# Mutating a minibinder against Hexamita inflata ferredoxin

The target was 2Fe-2S ferredoxin 1 from Hexamita inflata.

Target sequence: MIPIQIKQEGELLSYLVEKNKNLLQELKRLNIQINDGCDGKLTCGACHVQINSQKSQLNITDDEKDMLQFVPGVKGNSRLACGVLVEDSLTDSIITVVKQE

Starting binder: PRLYIKEYNGVTYELILYKDGIIEIYAVGKGFSAIVRIEGTRRVLDLRVGNKVKRIDMPIKDPKSSLESEELIREYFDRLIRWVERVKRNVENQ

Nothing here was measured: every structure and every effect on binding is a computed prediction.

## 1. I60→V and K61→R

In a binder loop, I60 grazed target F70 and P72, while K61 hydrogen-bonded to the backbones of Q69 and F70. With both mutations, the binder was predicted to bind more strongly and became the working design. V60 changed little. R61 kept the hydrogen bonds and also lay against Q69 and F70, so arginine's broader tip may explain the gain.

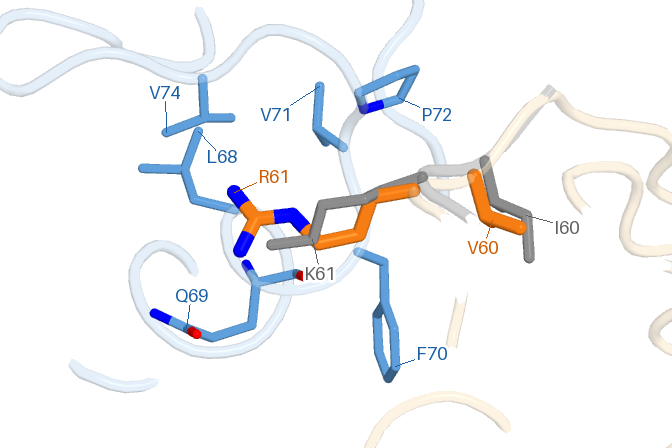
K61→R and I60→V near target Q69, F70 and P72, with old side chains gray, new ones orange and target residues blue. The close-ups each come from a single predicted structure, whose polar contacts are dashed; some don't hold up in repeat predictions, and the text doesn't count them.

## 2. P59→I and R61→W

Binder P59 brushed target F70, P72 and Q100, and R61 held Q69 and F70. Together, the mutations appeared to disfavor binding heavily in the model and were dropped. No reliable bound arrangement emerged. Losing proline's rigidity or adding a bulky ring could have unsettled the loop.

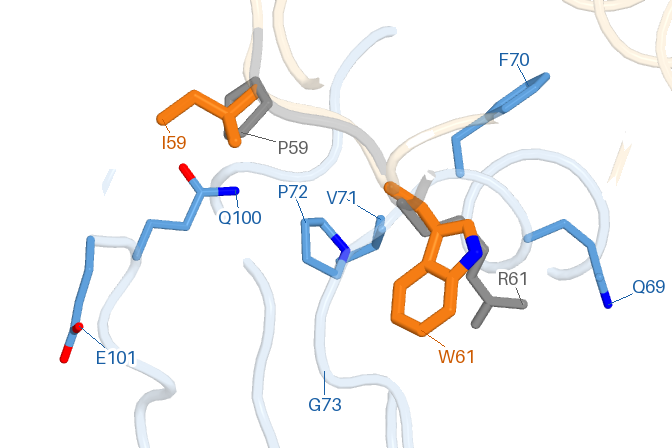
R61→W and P59→I beside target Q69, F70, P72 and Q100.

## 3. I23→V, S66→R, R79→L and W83→Y

Binder I23 and S66 had no lasting target contacts. On the first helix, R79 met target D66, Q69 and F70, while W83 touched T43, M67 and F70 and hydrogen-bonded to T43's backbone. Prediction placed this mutant above the working design, which it replaced.

L79 and Y83 kept their predecessors' contacts, and V23 stayed clear. Binder R66 hydrogen-bonded to target Q69, R61 reached V71, and N90 bonded to K41's backbone. The added bonds or leucine's fit with the F70 ring may have helped, but no mutation was isolated.

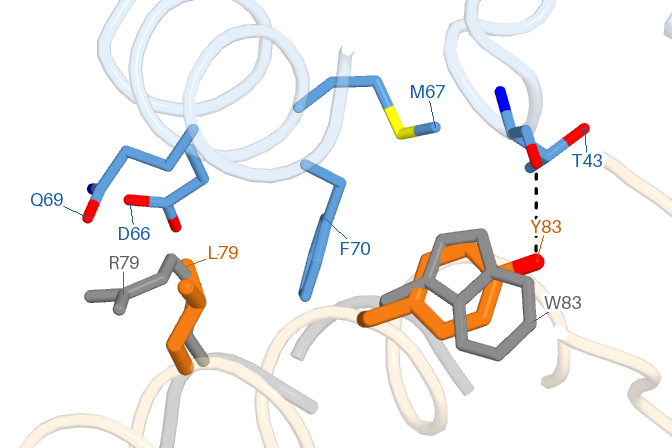
W83→Y and R79→L with target T43, D66, M67, Q69 and F70.

## 4. I5→R

I5, on the binder's first strand, made no regular contact with the target. Relative to the working design, the mutant was a roughly equivalent binder by prediction and was not kept. R5 also stayed clear, which probably explains the indifference, although R61 lost its packing against target F70 and V71.

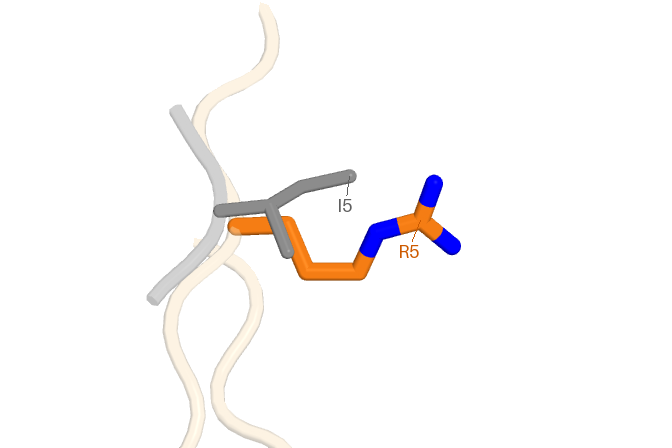
I5→R, with no target residue near enough to draw.

## 5. Y76→D

Y76, on the binder's first helix, rested against target F70. Once aspartate was introduced, the predicted binding became far weaker, and the mutant was discarded. D76 did not hold F70, binder R61 lost V71, and binder R66 lost Q69. A short, charged side chain probably made a poor wall for the pocket around F70.

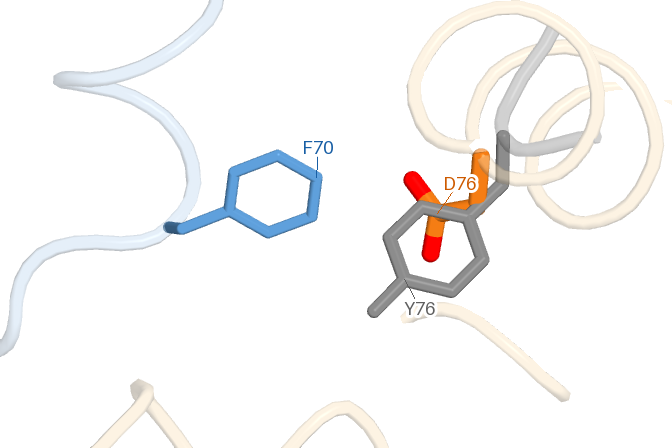
Y76→D beside target F70.

## 6. R43→M

Binder R43 reached from a strand to target F70. With methionine there, the binder was expected to bind more strongly, and it became the working design. M43 kept the contact, though Y76 eased away from F70. Methionine likely suited the aromatic ring by offering flexible, nonpolar reach without a charge to bury.

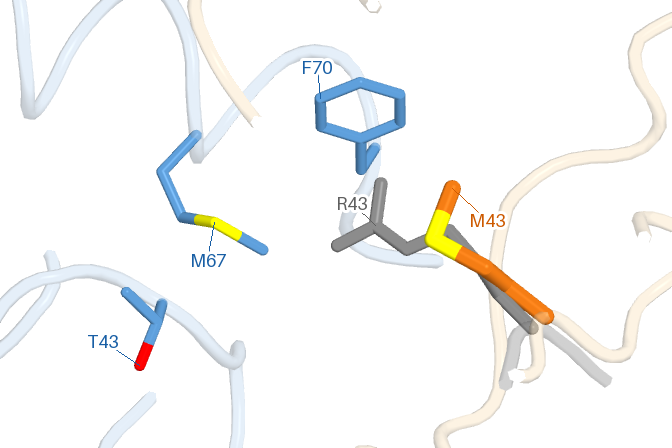
R43→M near target T43, M67 and F70.

## 7. R61→K, L79→Y, R82→K and V87→I

Binder R61 touched target F70 and V71, L79 met D66, Q69 and F70, R82 formed a salt bridge with D66, and V87 touched T43. As a set, the mutations appeared strongly unfavorable to predicted binding and were dropped.

Most contacts survived, but K61 packed against Q69 instead of F70, and binder R86 lost its salt bridge to target D63. Those shifts may have mattered, though the contacts hardly explain so large a fall.

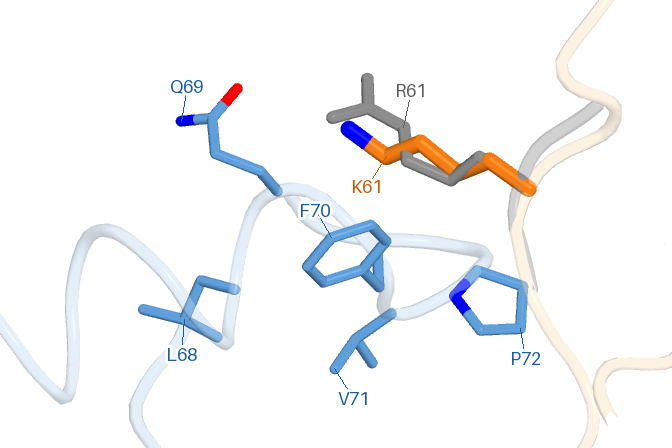
R61→K alongside target Q69, F70 and V71.

## 8. I73→T

Binder I73 sat on the first helix without engaging the target. Modelling put the mutant about level with the working design, which stayed. T73 made no lasting contact either, and Y76 settled back against target F70. The position seemed to contribute little to the interface.

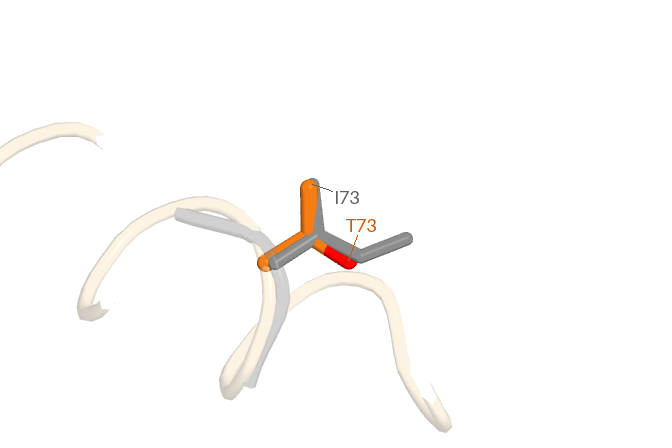
I73→T, with no target residue within drawing range.

## 9. M43→P and L79→K

Both binder residues touched target F70, and L79 also met D66 and Q69. Compared with the working design, this was predicted to be a much poorer binder and was set aside. The model found no convincing complex. Proline can disrupt a strand and lysine put charge near F70, so either could have been responsible.

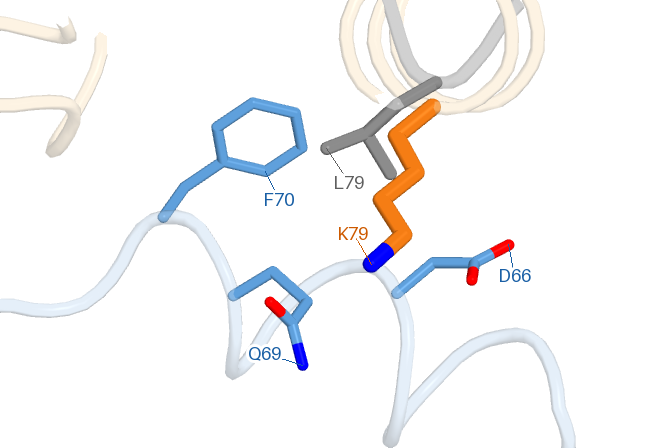
L79→K with target D66, Q69 and F70.

## 10. Y76→A and L79→I

Binder Y76 now only skimmed target F70, while L79 spanned D66, Q69 and F70. After these mutations, modelled binding became much weaker, and neither was kept. A76 lost touch with the target, I79 retained only F70, and M43 lost F70. A smaller side chain and an earlier branch point probably left the ring less well enclosed.

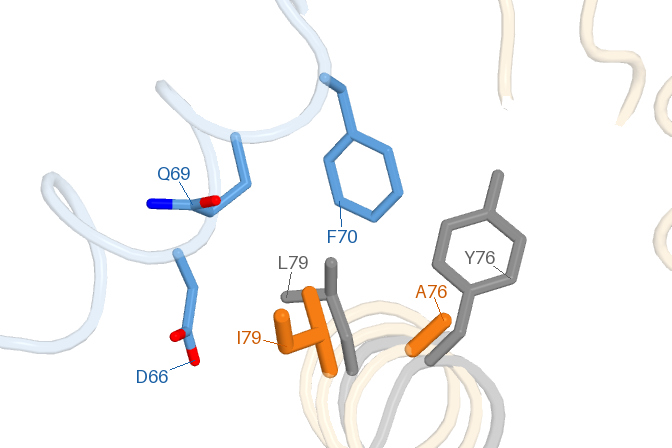
L79→I and Y76→A near target D66, Q69 and F70.

## 11. I5→R, L15→G, I16→L and I22→T

These positions, on the binder's first three strands, had no stable target contacts. The mutated binder was predicted to bind about as strongly and was not adopted. The new residues also stayed off the target, while Y76 regained F70. Distance from the interface probably explains the tolerance, which says little about folding stability.

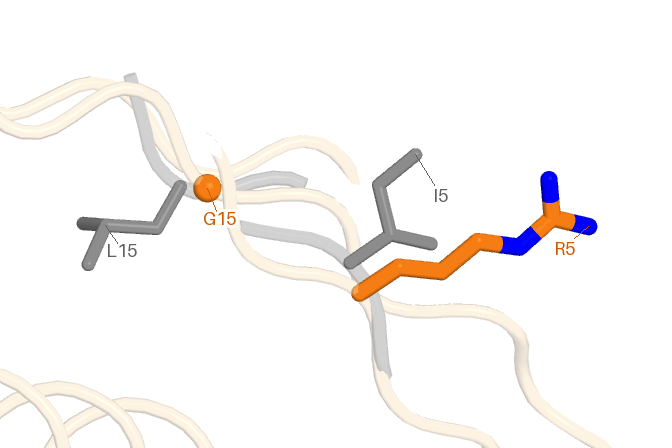
I5→R and L15→G, with no target residue close enough to show.

## 12. L79→K and R89→Y

Binder L79 lay across target D66, Q69 and F70, and R89 just reached D63. Taken together, the mutations appeared to disfavor binding sharply in the prediction and were dropped.

K79 hydrogen-bonded to Q69 but left D66 and F70, and Y89 made no lasting contact. M43 and R61 also lost their packing against F70, although Y76 regained it. The new bond likely could not repay that lost nonpolar contact, but Y89 may share the blame.

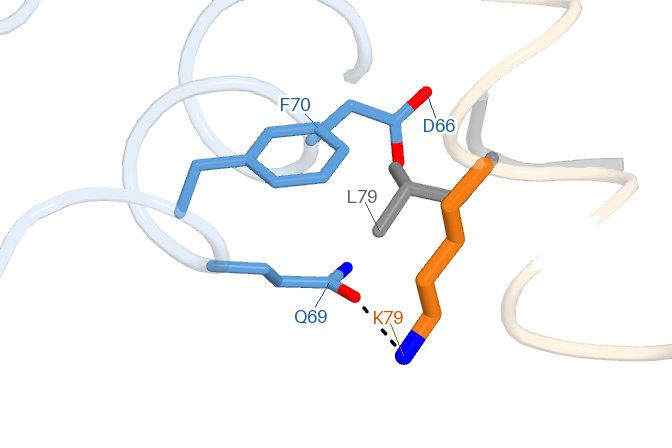
L79→K beside target D66, Q69 and F70.

## 13. M43→W, I56→Y, M58→I and Y83→S

Binder M43 touched target F70, I56 grazed T43, and M58 met C44 and M67. Y83 spanned T43, M67 and F70 and bonded to T43's backbone. The calculation placed this mutant far below the working design, and it was discarded. No dependable complex was found. Serine probably could not fill tyrosine's central place, though the other mutations cloud that reading.

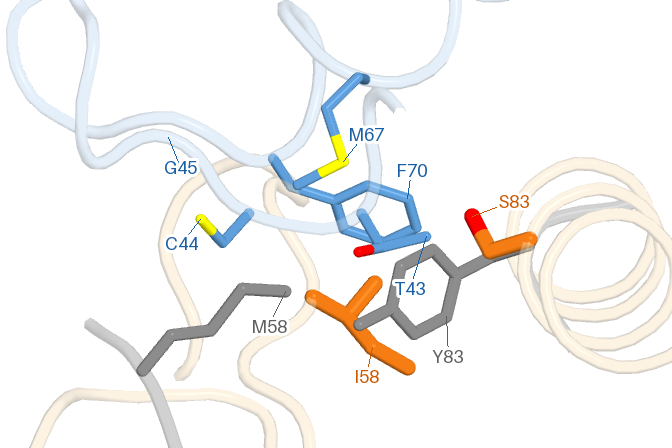
Y83→S and M58→I, overlaid on the earlier design's pose, near target T43, C44, M67 and F70.

## 14. I56→Y and N90→Q

Binder I56 lightly touched target T43, while N90 lay against K41 and hydrogen-bonded to its backbone. Relative to the working design, the mutant was predicted to be about equivalent and was not kept. Q90 preserved the bond. Y56 met C38 and T43 and hydrogen-bonded to T43, but R86 lost its packing against L42, so gains and losses may have cancelled.

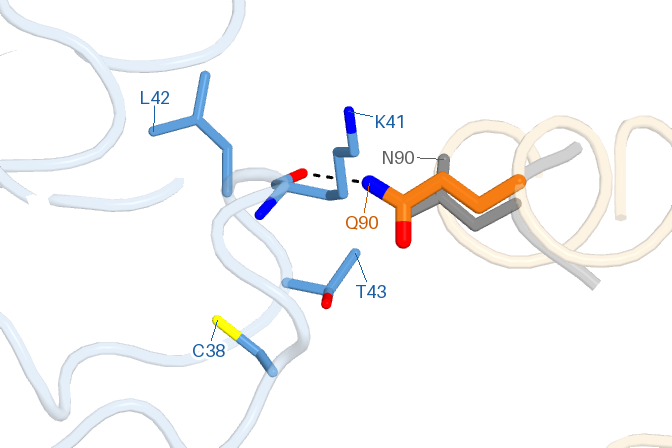
N90→Q near target C38, K41, L42 and T43.

## 15. M58→Y, R61→Q, R86→G and N90→D

Binder M58 touched target C44 and M67, R61 touched F70 and V71, and N90 bonded to K41's backbone. R86 hydrogen-bonded to L42's backbone and formed a salt bridge with D63. With all four introduced, the binder became far weaker by prediction and was dropped.

Y58 left M67 but hydrogen-bonded to G45, A46 and Q100, and D90 traded its backbone bond for a salt bridge with K41. Q61 kept only the backbone bond to F70, and G86 held nothing. Losing both arginines plausibly outweighed the new polar contacts.

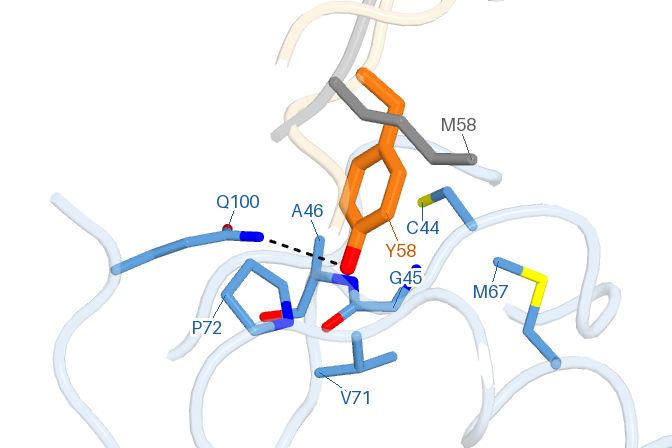
M58→Y with target C44, G45, A46, M67 and Q100.

## 16. L80→Q

L80, on the binder's first helix, touched target F70. With glutamine there, the binder was expected to bind about as strongly, and the working design stood. Q80 still met F70, suggesting that a neutral polar side chain of similar size could serve here.

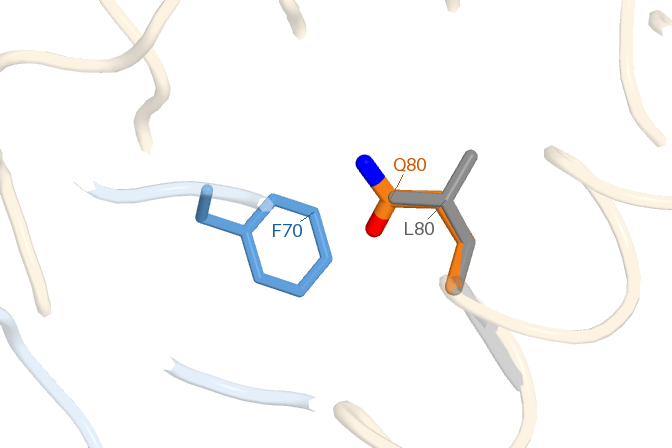
L80→Q beside target F70.

## 17. N90→L

Binder N90 contacted target K41 and hydrogen-bonded to its backbone. On its own, the mutation appeared roughly neutral for predicted binding and was not adopted. L90 lost the bond but still touched K41, and I56 moved against T43. The bond therefore seemed dispensable.

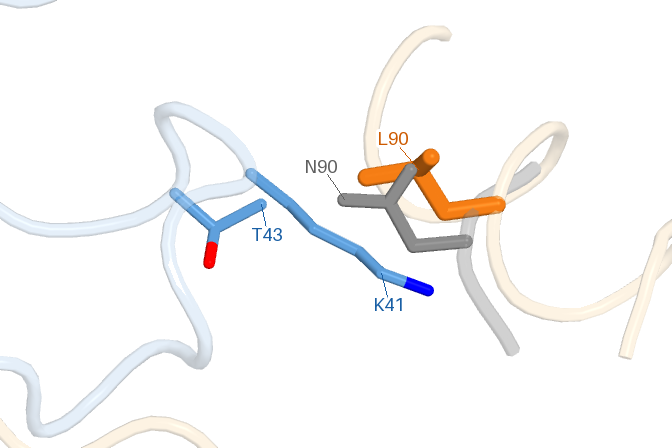
N90→L near target K41 and T43.

## What the predictions favor

The best design was mutant 6, carrying I23→V, R43→M, I60→V, K61→R, S66→R, R79→L and W83→Y. It was predicted to bind far better than the starting binder, with a confidently modelled interface.

Final binder: PRLYIKEYNGVTYELILYKDGIVEIYAVGKGFSAIVRIEGTRMVLDLRVGNKVKRIDMPVRDPKSRLESEELIREYFDLLIRYVERVKRNVENQ

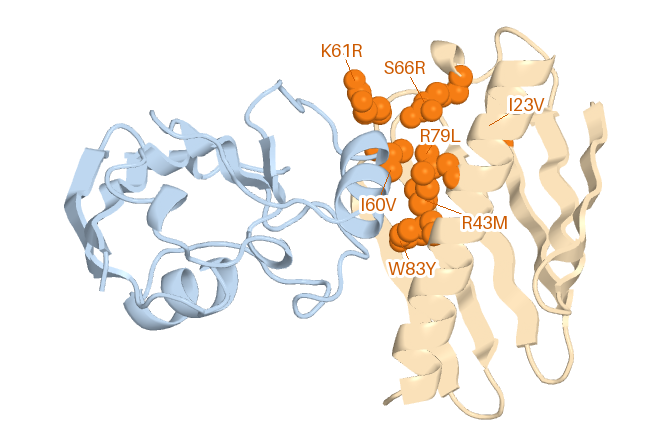
The final complex, with the target pale blue, the binder pale orange and side chains that differ from the start as orange spheres.

The predictions favored enclosing target F70 in mostly uncharged side chains: methionine at binder position 43, tyrosine at 76 and 83, leucine at 79, and leucine or glutamine at 80. Binder M58, Y83 and V87 extended that surface over target T43, C44 and M67.

Around it, the best design used arginines: binder R61 against target F70 and V71, R66 bonded to Q69, and R82 and R86 paired with the acidic D66 and D63. Position 90 accepted asparagine, glutamine or leucine against target K41.

The predictions argued against aspartate at binder position 76. With less certainty, because the mutations came in groups, they also argued against shrinking 76, 83 or 86, replacing L79 or R61, and putting proline or tryptophan at 43. Extra hydrogen bonds did not rescue mutants that gave up packing around target F70.